The target was a bacterial cyclase.

Target sequence: MGYKLYDLTTPFDTKAPIWPHVGDPDIEYPRLTRTAWACGKGAPGYIPVKQAARFHGVLHIGTHIDAPIHGVDRGKTVGQIPLDKCYGTGVILDFRYMKKWHKITAEDFEKATPKIQENDFVVVNTGWHKWWYVKDYIYFNHYPGLVPSGAQWLIDHKVKGIAGTWGALDHPCAHAPLKQLEPWLYDEYKWETGKDPDEEYPVYEPCHTLLLENEITSIENAGGDIDQVTGMRCTMAAFPWRFMDGDGCMVRLVAIVED

Starting minibinder sequence: QTEEIVAHFKKRAVEFFKVWLFQNRGGMPLGEASEDDIEEYLDQELPKFKFTDDPEEQAEITRRARKAMFEAILEAVRNA

Co-folded model of the target and the binder:
Amino acid sequence: MGYKLYDLTTPFDTKAPIWPHVGDPDIEYPRLTRTAWACGKGAPGYIPVKQAARFHGVLHIGTHIDAPIHGVDRGKTVGQIPLDKCYGTGVILDFRYMKKWHKITAEDFEKATPKIQENDFVVVNTGWHKWWYVKDYIYFNHYPGLVPSGAQWLIDHKVKGIAGTWGALDHPCAHAPLKQLEPWLYDEYKWETGKDPDEEYPVYEPCHTLLLENEITSIENAGGDIDQVTGMRCTMAAFPWRFMDGDGCMVRLVAIVED
Amino acid sequence: QTEEIVAHFKKRAVEFFKVWLFQNRGGMPLGEASEDDIEEYLDQELPKFKFTDDPEEQAEITRRARKAMFEAILEAVRNA
Repeated sequence: MGYKLYDLTTPFDTKAPIWPHVGDPDIEYPRLTRTAWACGKGAPGYIPVKQAARFHGVLHIGTHIDAPIHGVDRGKTVGQIPLDKCYGTGVILDFRYMKKWHKITAEDFEKATPKIQENDFVVVNTGWHKWWYVKDYIYFNHYPGLVPSGAQWLIDHKVKGIAGTWGALDHPCAHAPLKQLEPWLYDEYKWETGKDPDEEYPVYEPCHTLLLENEITSIENAGGDIDQVTGMRCTMAAFPWRFMDGDGCMVRLVAIVED
Repeated sequence: QTEEIVAHFKKRAVEFFKVWLFQNRGGMPLGEASEDDIEEYLDQELPKFKFTDDPEEQAEITRRARKAMFEAILEAVRNA
């Protein structure tokens, strides 16, 4: 019996798309320089530099999991998430037909194939991972995003977790504090749709709140090889490291397919 | 306001056009796009934006944004 692993994790480096308020991450390679020992490679006494790089950045970066404490007072930290919330069978849904600003609703999940079952890990392919390195603006401001009826559907059907090819789970217009940082998103929405985003999306990140309160695992920035396994039912895994103080953590999101 | 709107659309024009190529040209690389592709994109997509209720002001903003976007996209196509 063999397995094939598909990496549903977006590549991450310091050029990755970053929300304006998060700040760019930094990787510092502390080293003993080989030149400090007056040694060249192959010379007597050469000591190669060991690299133990330091990462400085927000915990909600790259393909990452949100812990309950991210939005729930006294909620579980990353290290307190049970392992069975980070692993299990599920489905990878083909939502690549969805256009800019599509509201992902209860009806979208009800119609989805493969059929979602209780305790599934649901992976949503909106196709937005193709913009990962194109530019921050499209990636964070135009993605199809979850709205409260969709989040409630997941809760009602006892879904274990959700991952998506989206920057921030909730519909882009549901991030009102970014209005000062990205005012053009709200203007574009109004100009193009004729609807007032403040009226349509009055609550800040309501799907974050709903899912975190119900301890449904939520993973953002899925991508990688996701197109190769979209439409399948298989085992998924996304274990964070055991970060006892963290409110989020990068994960390696993997689809495990039996040969 | 007009100048700021035009500057915004100019700044984002290439990104928007790349998305349009994906959706309408099967993911055609930017450097393979023709001037006719750019004109079609702008004719289809830019009029969707209602910037103001004043028809004369609307026409002026759209005209200026279109010109600025066309020039930015064409330069990017040529440099691709």

All structures and binding effects described here were predicted by computation, and none was measured.

The first variant carried p.Val19Trp, and predicted affinity fell sharply. In the starting design, Val19 on the binder's first helix lay against target Trp131 and Ile138. With tryptophan there, the binder could not be placed reliably, which suggests that the double ring was too bulky for the site. The starting design remained the current lead.

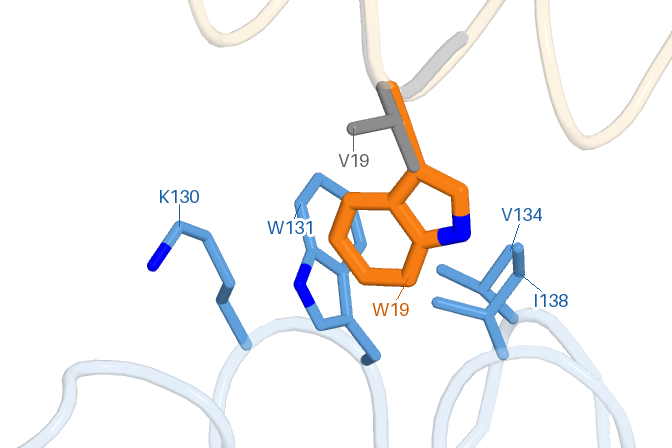
The edit p.Val19Trp is overlaid on the earlier pose, with the old side chain in gray, the new one in orange and target residues, including Trp131 and Ile138, in blue. Each close-up shows one of several predicted models, with close polar atoms joined by dashes; a bond that most other predictions lack is treated as absent in the text.

Pairing p.Glu4Ile with p.His8Met had a strongly negative predicted effect. On the binder's first helix, Glu4 had only grazed target Trp184, whereas His8 had rested against target Tyr137 and Trp184 and hydrogen-bonded to Glu188. No dependable complex emerged. Methionine cannot readily replace that hydrogen bond, a plausible cause, although the edits were not separated.

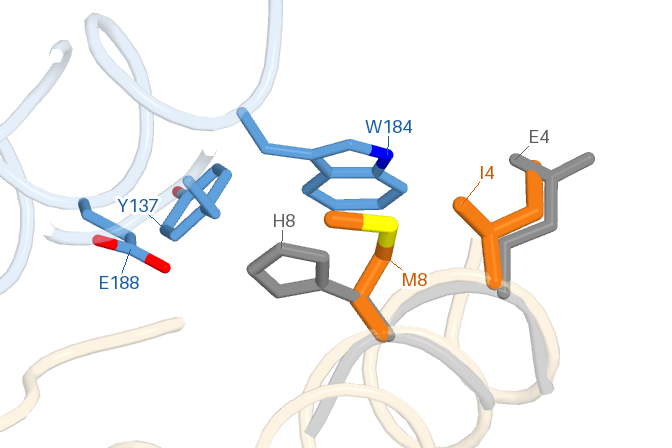
The edits p.Glu4Ile and p.His8Met are overlaid on the earlier pose beside target Tyr137, Trp184 and Glu188.

With p.Phe16Met, the binder came out far behind in the prediction. Its Phe16, midway along the first helix, had contacted target Tyr137, Ile138 and His142, and the variant's position on the target was uncertain. A flexible methionine, though also hydrophobic, was probably a poor substitute for a broad, rigid ring.

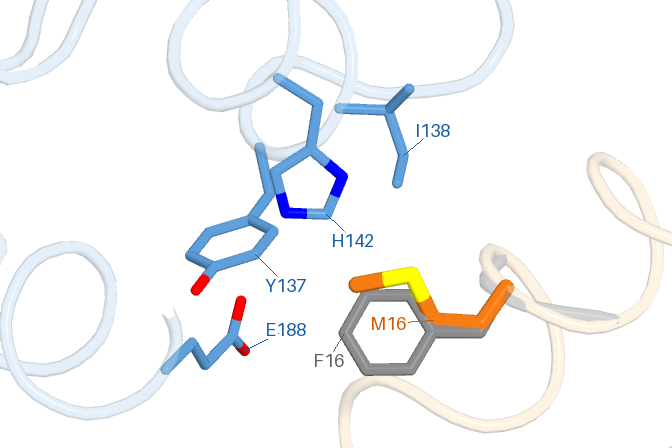
The edit p.Phe16Met is shown on the earlier pose among target Tyr137, Ile138 and His142.

The edits p.Phe9His and p.Lys48Glu together made predicted affinity fall steeply. Binder Phe9 had leaned on target Trp191, while Lys48, in the binder's second helix, had just reached target Trp191 and Glu192. The variant gave no trustworthy arrangement. A more polar ring against the tryptophan, a new negative charge near the glutamate, or both may have been responsible.

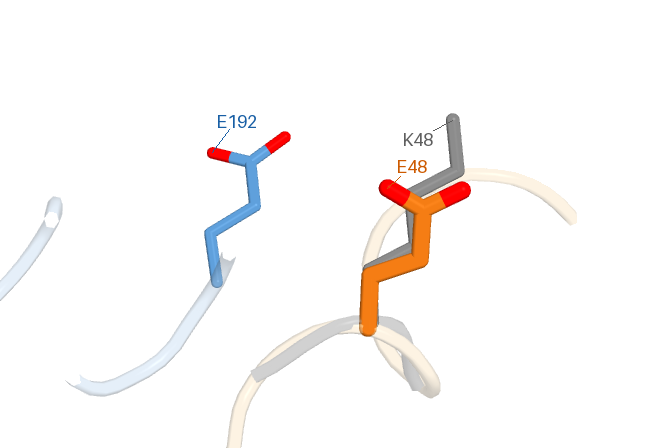
The edit p.Lys48Glu is overlaid on the earlier pose near target Glu192.

A variant combining p.Val19Tyr and p.Lys48Arg came out far behind the current lead in the prediction. Its contacts could not be established. Since arginine preserved the charge at a marginal position, suspicion fell mainly on the tyrosine, which, like tryptophan, may have crowded target Trp131 and Ile138.

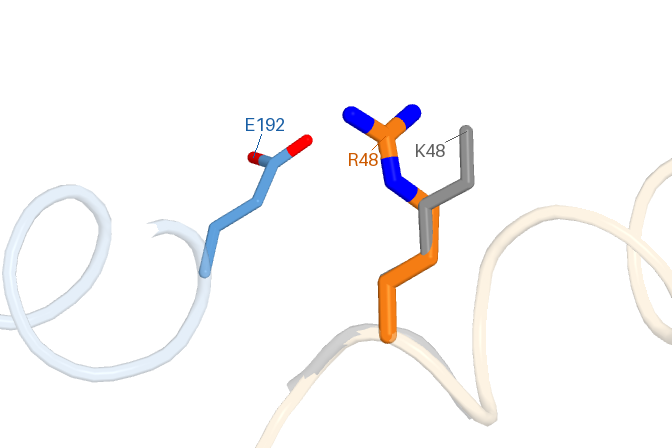
The edit p.Lys48Arg appears on the earlier pose with target Glu192.

For p.Ile5Asn with p.Phe49Asn, the predicted effect was large and negative. Ile5 in the binder's first helix and Phe49 in its loop had both covered target Trp191, with the phenylalanine also touching target Glu192. The model found no convincing fit for the variant, perhaps because small polar amides left too little nonpolar surface against the tryptophan.

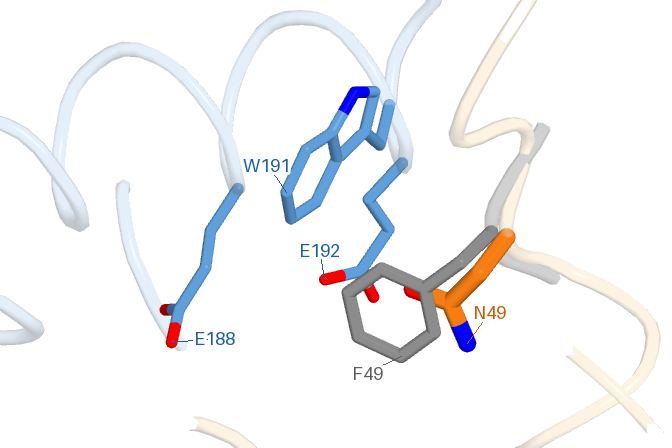
The edit p.Phe49Asn is overlaid on the earlier pose beside target Trp191 and Glu192.

When p.Lys18Glu was combined with p.Phe49Lys, predicted affinity rose. Binder Lys18 had only brushed target Trp131, but the glutamate formed a salt bridge with target Lys135. In the binder's loop, Lys49 gave up the phenylalanine's packing and paired with target Glu192, despite lying near the like charge of target Lys100. Better charge matching probably outweighed those costs, though neither edit could be credited alone. This variant became the current lead.

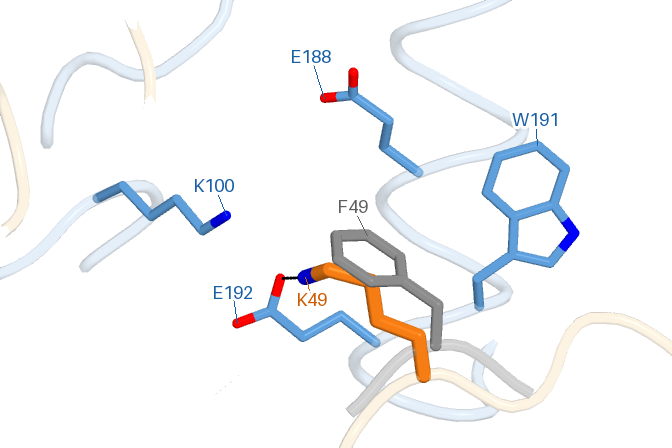
The edit p.Phe49Lys is shown with target Lys100, Trp191 and Glu192.

On that background, p.Glu15Arg and p.Phe51Leu had a strongly negative predicted effect. Binder Glu15 had lain against target Lys135 and Ile138, and binder Phe51 against target Trp191. No reliable placement survived the edits. Arginine may have repelled the lysine, and leucine may have covered the tryptophan less well than an aromatic ring.

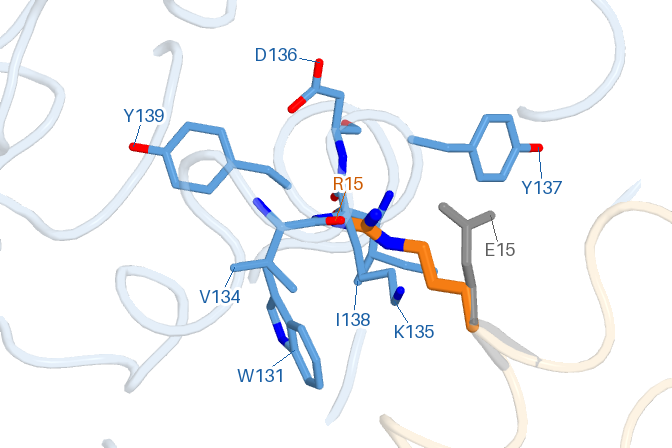
The edit p.Glu15Arg is overlaid on the earlier pose near target Lys135 and Ile138.

The single edit p.Glu15Asp came out ahead in the prediction. The shorter side chain lost its packing against target Ile138 in this model, but stayed against target Lys135 and now formed a salt bridge with it. Binder Lys49 also gained contact with target Trp191. Aspartate apparently held the same negative charge in a more useful place, and it joined the current lead.

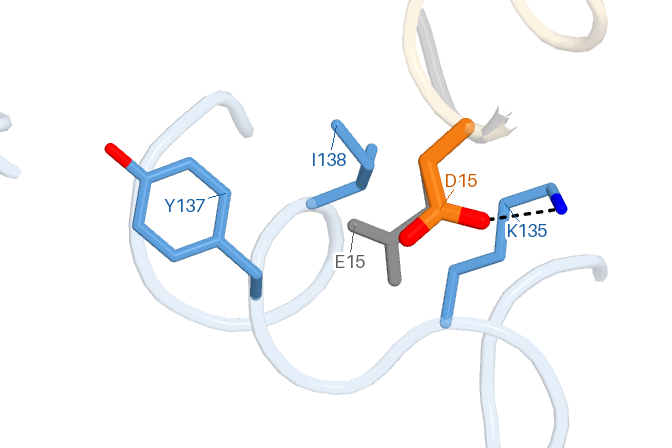
The edit p.Glu15Asp is shown beside target Lys135, Tyr137 and Ile138.

With p.Arg12Asp, predicted affinity fell a long way. Arg12 on the binder's first helix had rested on target Tyr137, and the variant could not be positioned with any certainty. Arginine's long chain and flat, positive end suit an aromatic neighbour, and a short acid presumably offered little in their place.

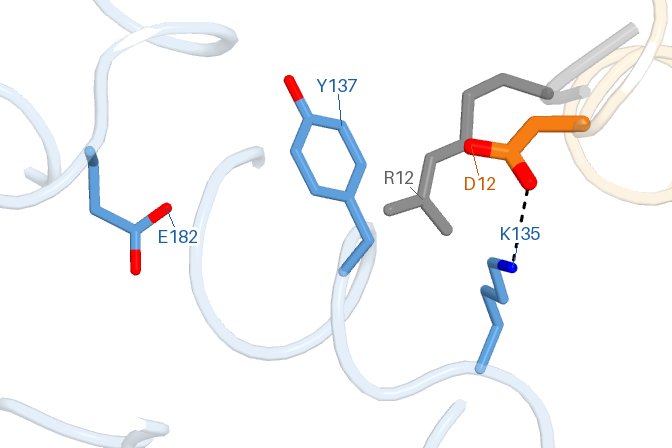
The edit p.Arg12Asp appears with target Lys135, Tyr137 and Glu182.

The edit p.Glu4Asn left predicted affinity essentially unchanged. Old and new side chains alike only skimmed target Trp184, suggesting that this position contributed little. The edit was not carried forward.

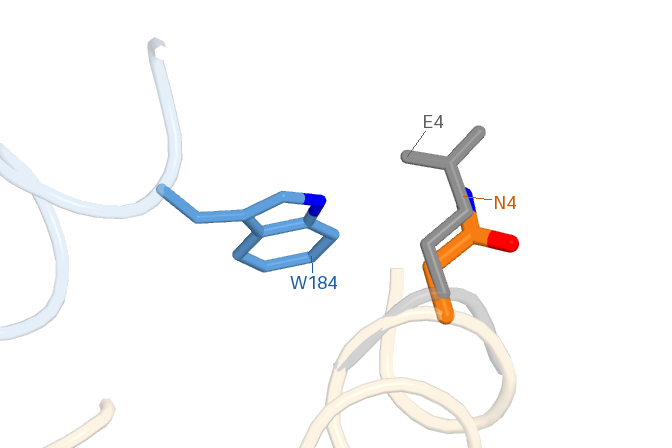
The edit p.Glu4Asn is shown near target Trp184.

A variant with p.His8Tyr and p.Phe51His came out far behind in the prediction. In the current lead, binder His8 touched target Trp184 and hydrogen-bonded to Glu188, while binder Phe51 lay on target Trp191. The new complex was too uncertain to read. Tyrosine may have been too long to preserve the hydrogen bond, or histidine too polar for the tryptophan.

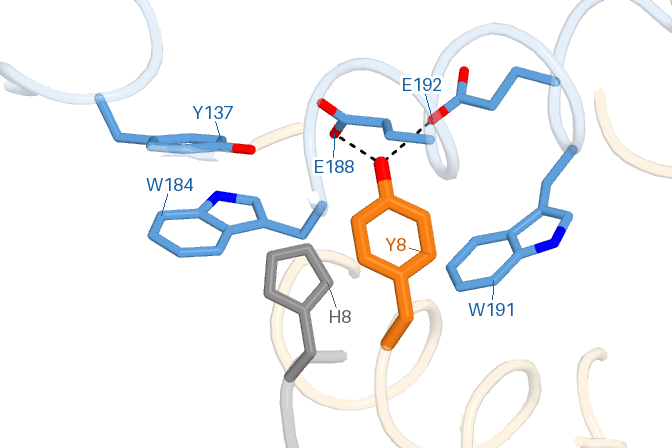
The edit p.His8Tyr is shown among target Tyr137, Trp184, Glu188 and Trp191.

With p.Val19Leu and p.Asn24Asp, both in the first helix, predicted affinity rose sharply. Leucine kept valine's contacts with target Trp131 and Ile138 and also reached Lys100 and Trp128. Aspartate turned a faint contact with target Lys99 into a salt bridge. Nearby, binder Gln23 gained a hydrogen bond to the backbone of target Lys100, and binder Phe16 exchanged contact with target His142 for Glu188. Leucine plausibly added reach without the bulk of a ring, but its share could not be separated from that of the new charge pair. Both edits entered the current lead.

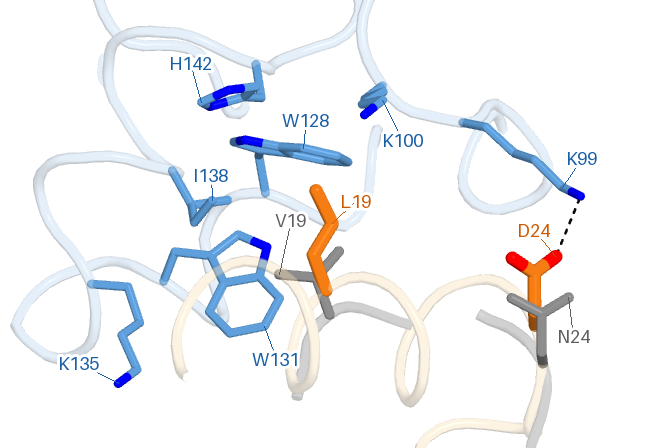
The edits p.Val19Leu and p.Asn24Asp are shown with target Lys99, Lys100, Trp128, Trp131 and Ile138.

The combination of p.Arg12His and p.Phe16Leu had a large negative predicted effect. Histidine still met target Tyr137, as arginine had. Leucine, however, scarcely reached target Tyr137, Ile138 and Glu188, against which the phenylalanine had packed. Binder Glu18 also lost its packing against target Lys135, while binder Leu19 picked up target His142. Loss of the ring at position 16 seemed the likelier cause, in keeping with the methionine variant, though the histidine may have contributed.

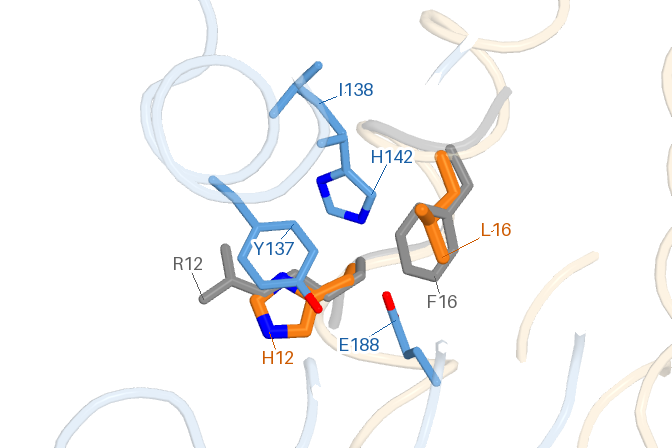
The edits p.Arg12His and p.Phe16Leu appear beside target Tyr137, Ile138, His142 and Glu188.

Together, p.Phe22His and p.Gly31Ser came out about level with the current lead in the prediction. Histidine preserved the first helix's packing against target Lys130 and Trp131 and added a hydrogen bond to that lysine, with no evident net benefit. Position 31, in a binder loop, had no consistent contact before or after. Neither edit was kept.

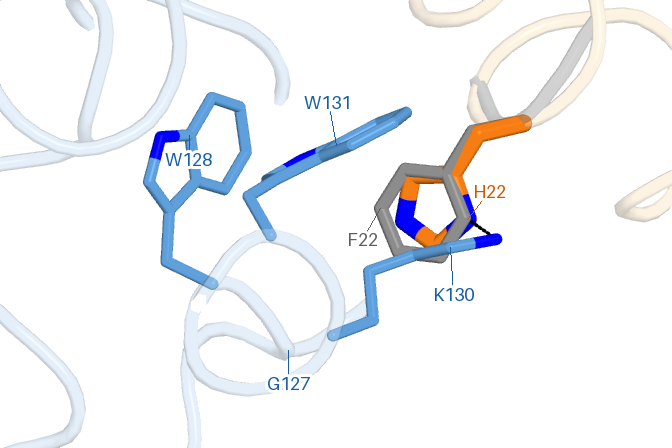
The edit p.Phe22His is shown with target Lys130 and Trp131.

After p.Ile5Met and p.His8Trp, predicted affinity fell. Methionine retained contact with target Trp191 and added Trp184, which binder Glu4 now also touched. The new tryptophan spread across target Tyr137, Trp184, Glu188 and Trp191, but lacked histidine's hydrogen bond to the glutamate. The wider packing may have failed to repay that loss, and the current lead stood.

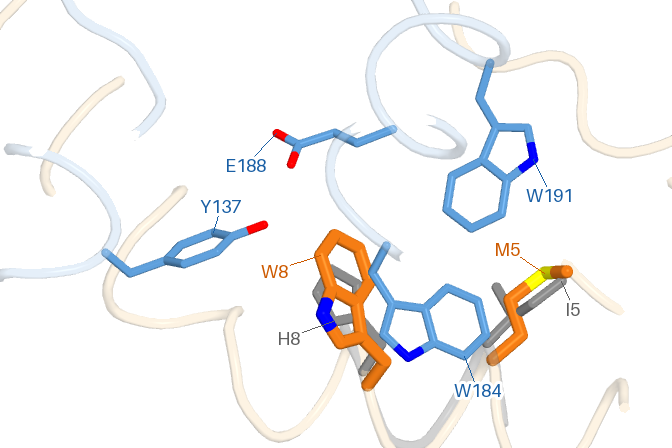
The edits p.Ile5Met and p.His8Trp are shown among target Tyr137, Trp184, Glu188 and Trp191.

The variant bearing p.Gln23Asp and p.Lys50Met came out behind in the prediction. Binder residue 23 still touched target Lys99 and hydrogen-bonded to the backbone of Lys100, and binder residue 50 kept its main-chain hydrogen bond with target Trp191. Elsewhere, binder Phe16 lost target Ile138, while binder Leu19 and Phe22 gained target His142 and Trp128, respectively. These shifts did not clearly explain the outcome.

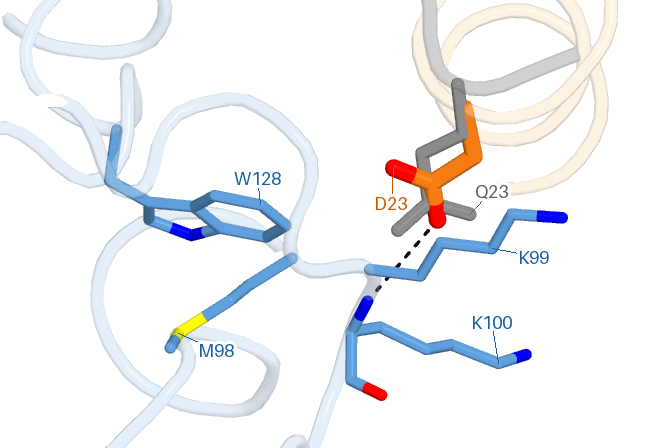
The edit p.Gln23Asp is shown near target Lys99, Lys100 and Trp128.

The best design of the series carried p.Glu15Asp, p.Lys18Glu, p.Val19Leu, p.Asn24Asp and p.Phe49Lys. It came out far ahead of the start in the prediction, with a confidently modelled interface.

Final sequence: QTEEIVAHFKKRAVDFFELWLFQDRGGMPLGEASEDDIEEYLDQELPKKKFTDDPEEQAEITRRARKAMFEAILEAVRNA

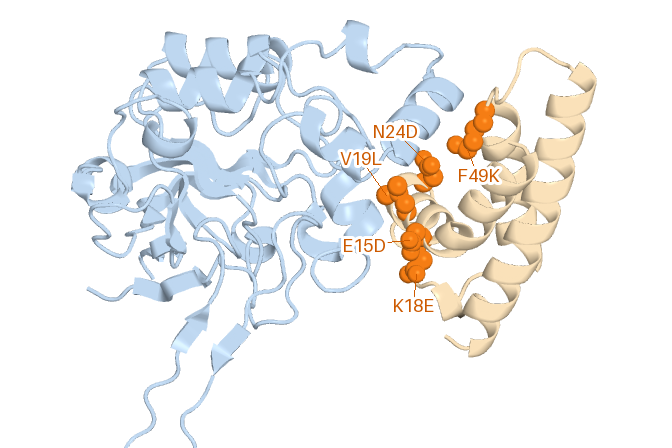
The whole final complex is shown with the target in pale blue, the binder in pale orange and the side chains that differ from the start as orange spheres.

The predictions favored a binder whose first helix laid well-sized side chains along the target's aromatic surface: Arg12 against target Tyr137, Phe16 against target Tyr137 and Ile138, and Leu19 against target Trp128, Trp131 and Ile138. Binder His8 supplied a hydrogen bond to target Glu188. Binder Ile5, Phe9 and Phe51 gave target Trp191 nonpolar cover, supported by a backbone hydrogen bond from binder position 50. Around this packing, the preferred designs matched charges, with binder Asp15 and Glu18 facing target Lys135, binder Asp24 facing target Lys99, and binder Lys49 facing target Glu192. Binder positions 4, 22 and 31 tolerated asparagine, histidine and serine, respectively.

The predictions argued against a large aromatic residue at binder position 19, loss of the ring at 16, and aspartate at 12. On the less certain evidence of paired edits, they also disfavored replacing binder His8, putting a positive charge at 15, or making the side chains at 5, 9 and 51 smaller or more polar.